# Fitting a nanobody to a charged surface of a VapC toxin

A protein surface rich in charged side chains and exposed backbone is already well served by water, so a binder must compensate for every interaction it displaces. That is the problem at this site on a type II toxin-antitoxin system VapC family toxin from Terriglobia, where lysines, acidic residues and a few hydrophobic side chains mingle across helices and loops. Everything said here about structures and binding comes from computational prediction, not measurement.

The target sequence: MLSGYLLDTHVVLTSVHQSVKLPSAIRAAIERGPNVISVISYWEVMIKSMKGKLDVGDPRIWWPETLLSLSATPLPILPSQVERLHNLPRIHADPFDRLLIAQAIAEKLTLLTWDSEILKYAPDRFSVVH

The starting binder, a 124-residue nanobody: QVQLVESGGGLVQAGDSLTLSCAASGRTSSIYAMGWFRQHPGKEREFVASIRWSGDATYYADSVKGRFTISRDDVKNMVYLQMNSLKPEDTAVYYCAAGTGRGYVDEPETYNYWGQGTQVTVSS

Numbering runs sequentially along each chain, not by an antibody scheme. Each design makes one or more replacements in the template, meaning the best binder so far. CDR1, CDR2 and CDR3 are the nanobody's three binding loops.

## The CDR1 and CDR2 flank

How does p.Ala33Tyr affect the favourability of binding? It goes down in the prediction, and the template stays. The binder's Ala33, in CDR1, has no steady contact with the target, and with tyrosine there the complex cannot be modelled confidently. The ring may be hard to accommodate in this setting, but no lost alanine contact explains the result.

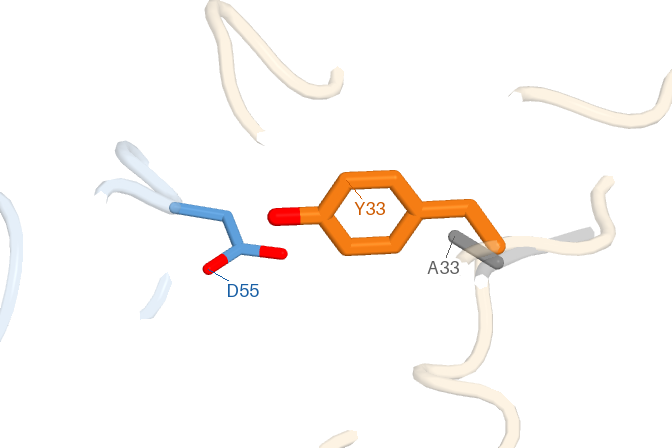
The p.Ala33Tyr variant is laid onto the template's pose near target Asp55, with the old side chain gray, the new one orange and target residues blue. Here and below, any dashes link polar atoms that lie close in one sampled model; the text counts only contacts that most of the models share.

Is the p.Tyr59Ser design worse at binding than the template? Yes, it is predicted to be far worse, and it is dropped. Tyr59, in CDR2, rests against the target's Gly52 and Lys53, whereas the serine design has no reliable placement. Serine is probably too short to cover this stretch of loop as a flat ring does.

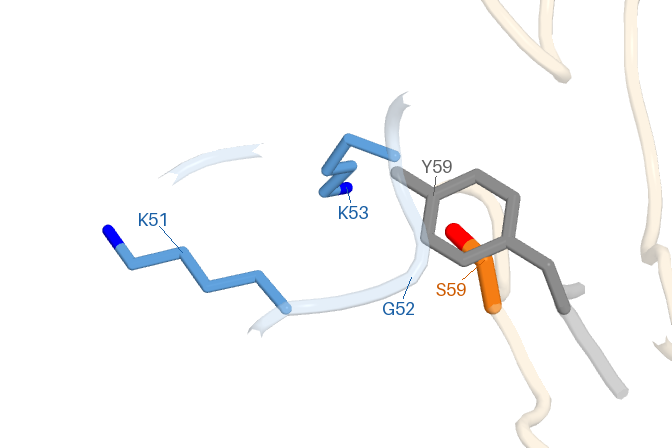
The p.Tyr59Ser replacement is shown with target Lys51, Gly52 and Lys53.

## CDR3 and the patch around target Leu13 and Leu54

Does a design with p.Tyr32Leu, p.Tyr59Thr and p.Tyr104Phe bind more or less avidly than the template? Less avidly, by prediction, so none is kept. In the template, Tyr32 grazes target Asp55 and Tyr59 covers target Gly52 and Lys53. The binder's Tyr104 nestles among target Leu13, Lys48, Lys53 and Leu54, hydrogen bonding to Lys48. Phenylalanine lacks the hydroxyl for that bond, but with three changes and an uncertain structure, the loss cannot be assigned to it.

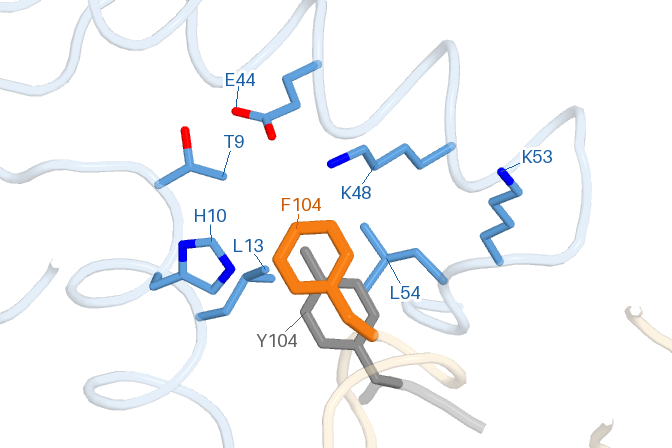
The p.Tyr104Phe replacement is shown among target residues including Leu13, Lys48, Lys53 and Leu54.

What is the call on p.Tyr104Gln: keep, cut or indifferent? Cut, because predicted binding worsens greatly. Glutamine can form hydrogen bonds, but it offers no broad face to the target's two leucines and the carbon chains of its lysines. No dependable complex emerges, which suggests that polarity alone cannot substitute for the ring.

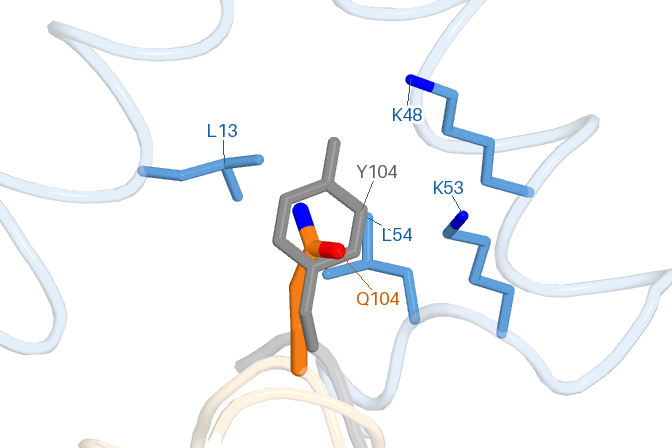
The p.Tyr104Gln variant is laid onto the template's pose beside target Leu13, Lys48, Lys53 and Leu54.

Do p.Tyr104Arg, p.Val105Ile and p.Glu109Ser together improve, impair or maintain binding? They are expected to impair it severely and are discarded. In the template, Val105 pairs backbone to backbone with target Lys53, while Glu109 leans on target Lys21 and bonds through its own backbone to target Gln18. The new contacts are unresolved. Arginine in place of Tyr104 would bring positive charge near two target lysines, a plausible cost that this combination does not isolate.

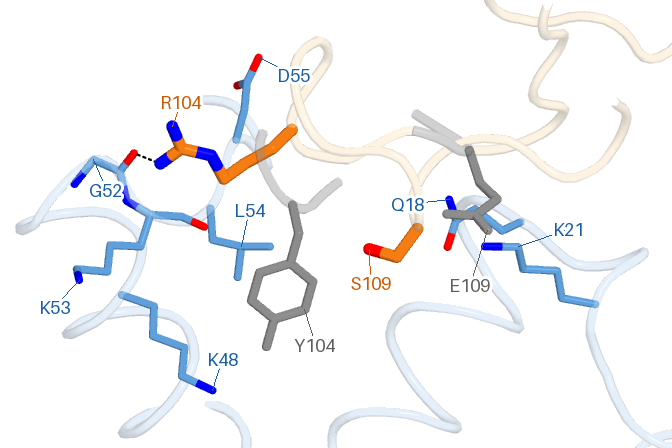
The p.Tyr104Arg and p.Glu109Ser replacements are shown with target residues including Gln18, Lys21, Lys48 and Lys53.

If we swap in p.Tyr104Lys, does the binder hold on any differently? Yes, its modelled hold is far weaker, so tyrosine stays. The prediction settles on no clear arrangement. Lysine gives up the ring's packing and may also repel target Lys48 and Lys53, although neutral glutamine fares badly too, so charge is unlikely to be the whole explanation.

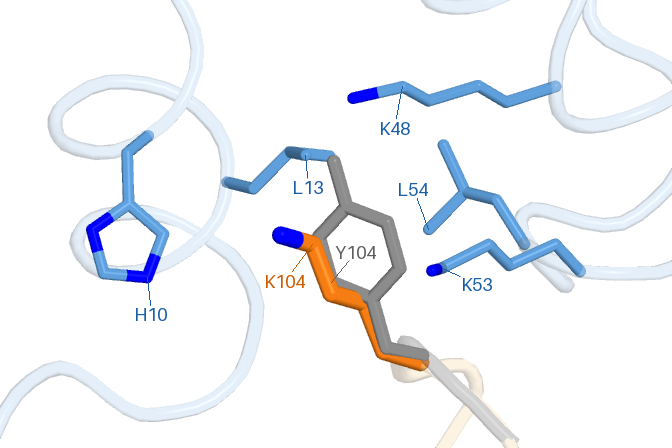
The p.Tyr104Lys variant is laid onto the template's pose beside target His10, Leu13, Lys48, Lys53 and Leu54.

## Along the target loop from Gly52 to Val56

What does p.Arg52Glu do to the favourability of binding? The computed favourability falls sharply, and arginine is retained. Arg52, in CDR2, lies against target Asp55 and forms a salt bridge with it. Glutamate would set two negative charges together, which probably explains why this design finds no convincing fit.

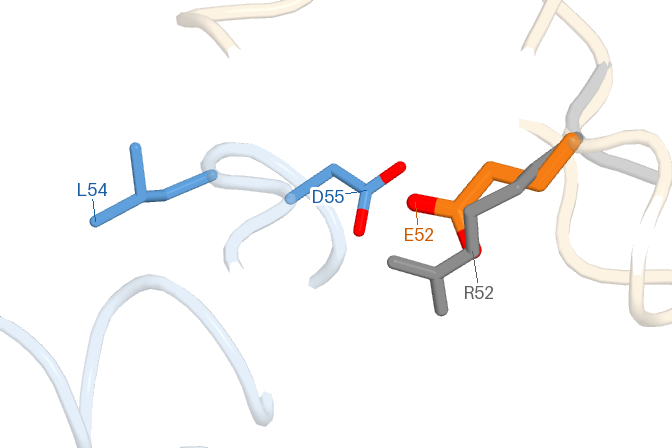
The p.Arg52Glu variant is laid onto the template's pose beside target Leu54 and Asp55.

Is a design with p.Ala33Tyr, p.Thr100Gly and p.Arg102Tyr a poorer binder than the template? Yes, far poorer in the prediction, and it is set aside. The binder's Ala33 and Thr100 make no lasting target contacts, but its Arg102 lies across target His17, Asp55 and Val56 and hydrogen bonds to the Val56 backbone. The new structure is uncertain. Losing arginine, loosening CDR3 with glycine and enlarging position 33 could each contribute.

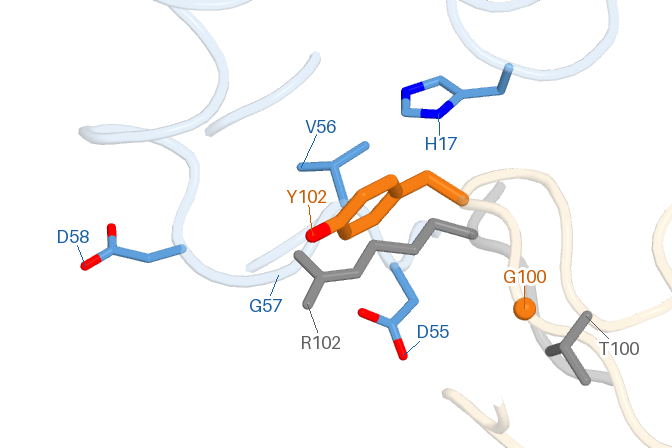
The p.Arg102Tyr and p.Thr100Gly replacements are shown with target His17 and Asp55 through Asp58.

Does p.Tyr59Arg make the nanobody bind more or less avidly? Much less avidly, according to the model, so the template stands. The ring's contact with target Gly52 and Lys53 has no trustworthy counterpart in this design, and nearby target lysines may disfavour arginine. Since both a short polar residue and a long cationic one lose here, tyrosine's shape probably matters.

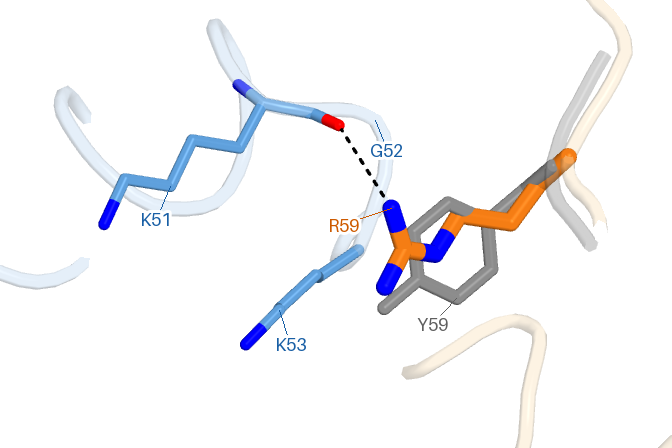
The p.Tyr59Arg replacement is shown with target Lys51, Gly52 and Lys53.

Should p.Arg102Asn be kept, cut or treated with indifference? It is cut, as predicted binding worsens. Asparagine is neutral and probably too short to span target His17, Asp55 and Val56 as arginine does. Its own contacts cannot be read with confidence.

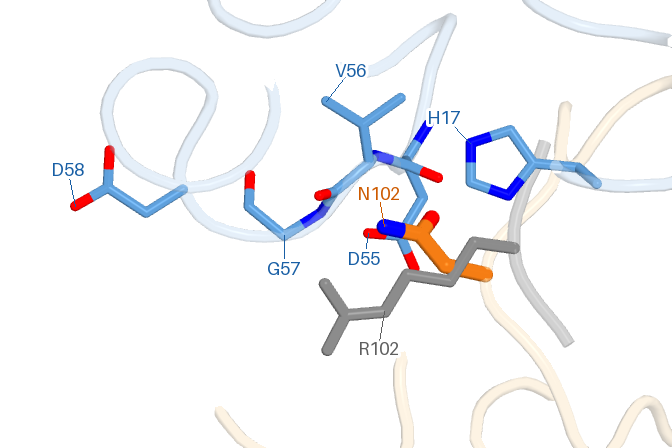
The p.Arg102Asn variant is laid onto the template's pose beside target His17 and Asp55 through Asp58.

## The CDR3 stretch from position 101 to 105

Is p.Gly101Ser likely to improve, impair or maintain binding? It is predicted to improve binding, and this design becomes the template. The binder's Gly101 has no steady partner, whereas serine brushes target His17 and Gln18. Next door, the binder's Arg102 trades its hydrogen bond to the target's Val56 backbone for a salt bridge with target Asp55. Serine restricts the backbone more than glycine does, so the gain may owe more to the loop's shape than to these light contacts.

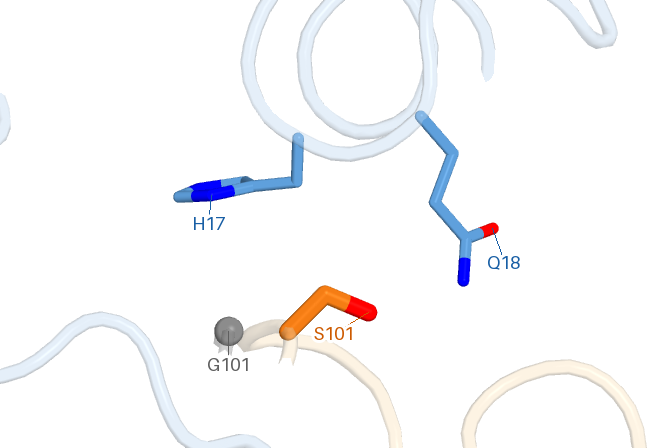
The p.Gly101Ser replacement is shown with target His17 and Gln18.

With p.Arg102Phe, p.Gly103Arg and p.Val105Ile swapped in, does the binder's grip change? Yes, the predicted grip is much weaker, and all three are dropped. In the template, Gly103 and Val105 form backbone-to-backbone hydrogen bonds with target Asp55 and Lys53, respectively. Phenylalanine cannot keep Arg102's salt bridge, and a large side chain at 103 may disturb the pairing. Without a credible structure, these remain possibilities.

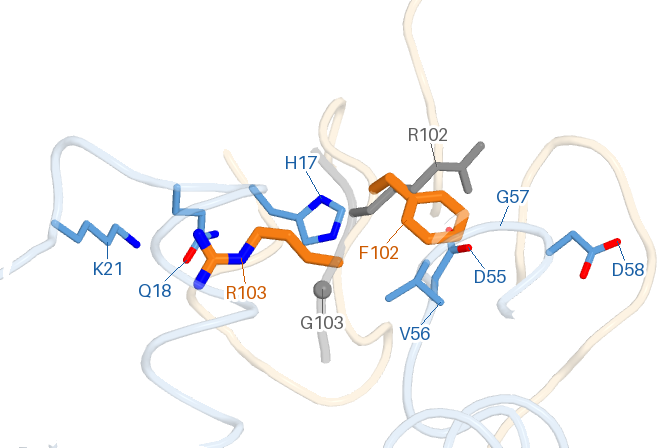
The variant carrying p.Arg102Phe and p.Gly103Arg is laid onto the template's pose near target residues including His17, Gln18, Lys21 and Asp55.

How does the favourability of binding respond to p.Tyr32Leu, p.Ser101Arg and p.Val105Ile? It drops steeply in the prediction, leaving the template unchanged. The binder's Leu32 loses tyrosine's faint contact with target Asp55, while Ile105 preserves valine's backbone bond and packing with target Lys53. Arg101 replaces serine's light contacts with a positive charge close to target Lys21. That repulsion is the most visible suspect, though it is not tested alone, and added packing of binder Glu109 on the same lysine does not rescue the design.

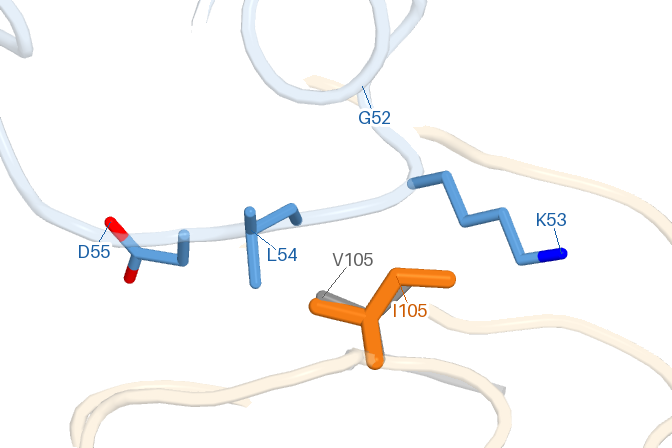
The p.Val105Ile replacement is shown with target Gly52, Lys53, Leu54 and Asp55.

## Where the three binding loops meet the target

On the template that now carries Ser101, is p.Ala33Tyr worse for binding? Yes, far worse by prediction, and it is not adopted. Alanine again has no steady target contact, and the tyrosine design cannot be placed reliably, so the contacts leave this loss unexplained.

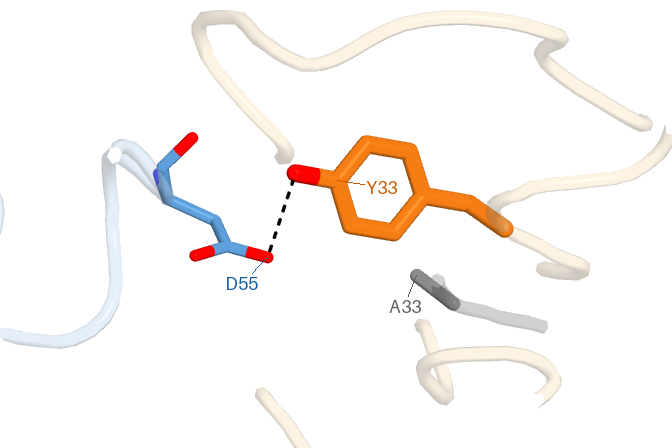
The p.Ala33Tyr replacement is shown with target Asp55.

Does a design with p.Arg102Leu, p.Val105Thr and p.Thr110Ser bind more or less avidly? Far less avidly in the model, so it is discarded. In the template, Arg102 pairs with target Asp55, Val105 holds target Lys53, and Thr110 just reaches target Gln18. The new geometry is unclear. Leucine cannot form the salt bridge, and the result agrees with other losses of Arg102, but the individual effects are unknown.

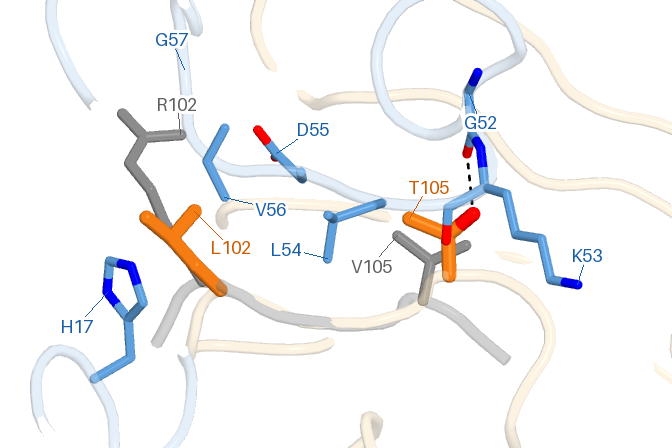
The p.Arg102Leu and p.Val105Thr replacements are shown with target His17 and Gly52 through Gly57.

What is the call on p.Tyr32Phe, p.Arg52Met and p.Asp106Gln: keep, cut or indifferent? Cut, since computed binding worsens greatly. In this template, Tyr32 skims target Asp55, Arg52 rests on that aspartate and bonds to the target's Ser49 backbone, and Asp106 forms a salt bridge with target Lys53. The design yields no well-defined complex, perhaps because it removes two charges that complement the target.

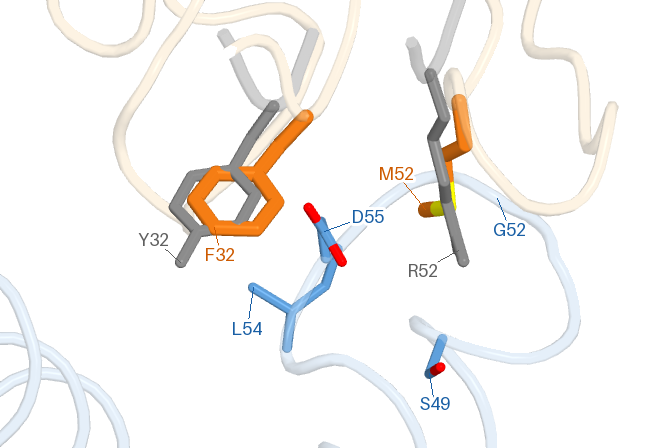
The p.Arg52Met and p.Tyr32Phe replacements are shown with target Ser49, Gly52, Leu54 and Asp55.

Do p.Ala33Tyr, p.Ala57Leu and p.Val105Thr together improve, impair or maintain binding? They are predicted to improve it greatly, and all three enter the template. Neither alanine has a steady target contact, but Tyr33 now presses against target Asp55, and Leu57, in CDR2, covers target Met50, Lys51 and Gly52. Thr105 keeps valine's packing and backbone bond with target Lys53, and its hydroxyl adds hydrogen bonds to the backbone of target Gly52 and Lys53.

Threonine has nearly valine's shape, so it can satisfy exposed backbone without needing more room, while leucine supplies nonpolar reach that alanine lacks. Yet Tyr33 loses twice on its own, Thr105 also appears in a losing design, and Leu57 is never tested alone. The replacements may depend on one another, and the credit belongs to the combination.

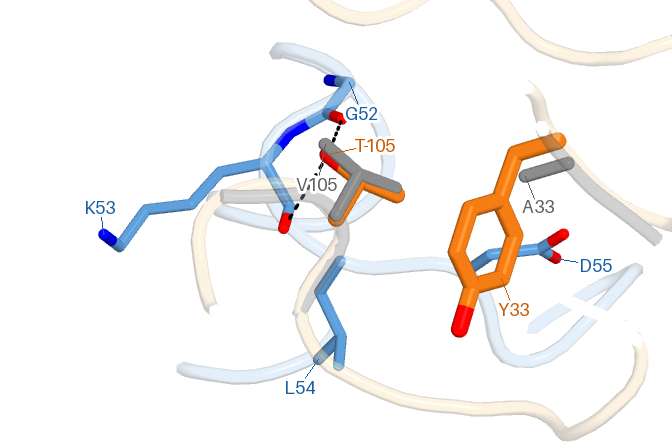
The p.Val105Thr and p.Ala33Tyr replacements are shown with target Gly52, Lys53, Leu54 and Asp55.

If we swap in p.Tyr32His, p.Gly103Ile and p.Glu109Val, does the binder hold on any differently? Yes, its expected hold is far weaker, and the template is retained. There, Tyr32 lightly meets target Asp55, Gly103 pairs with that residue's backbone, and the backbone of Glu109 bonds to target Lys21. The new design has no secure placement. Branched isoleucine may obstruct the close approach that glycine allows, although the other replacements could also contribute.

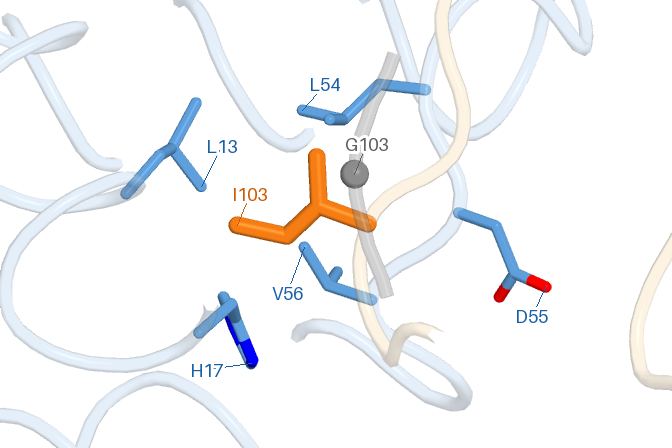
The variant carrying p.Gly103Ile is laid onto the template's pose beside target Leu13, His17, Leu54, Asp55 and Val56.

## The interface as a whole

The best design carries p.Ala33Tyr, p.Ala57Leu, p.Gly101Ser and p.Val105Thr. It is predicted to bind far better than the starting nanobody, with moderate confidence in the modelled interface.

Its sequence: QVQLVESGGGLVQAGDSLTLSCAASGRTSSIYYMGWFRQHPGKEREFVASIRWSGDLTYYADSVKGRFTISRDDVKNMVYLQMNSLKPEDTAVYYCAAGTSRGYTDEPETYNYWGQGTQVTVSS

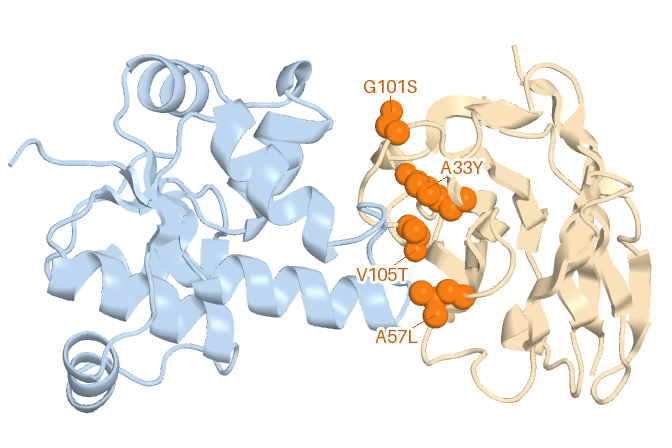
The whole final complex is shown with the target pale blue, the binder pale orange and the side chains that differ from the start as orange spheres.

The predictions favour a binder that follows the target loop from Gly52 to Val56 and matches both its backbone and its charges. The binder's Gly103 and Thr105 supply backbone pairing, with threonine adding side-chain hydrogen bonds. Its Arg52 and Arg102 meet target Asp55, and its Asp106 meets target Lys53. A small polar serine suits binder position 101.

Around these polar contacts, the predictions favour broad packing surfaces: binder Tyr104 among the target's leucines and lysines, and binder Tyr59 over target Gly52 and Lys53. The binder's Tyr33 and Leu57 extend that coverage, but are supported only as a set with Thr105.

The clearest things to avoid are an acid at binder position 52, a short neutral residue at 102, trading the rings at 59 or 104 for nonaromatic polar or cationic side chains, and adding Tyr33 alone. Bulk at 103 and positive charge at 101 also look unfavourable, though that evidence comes only from combined replacements.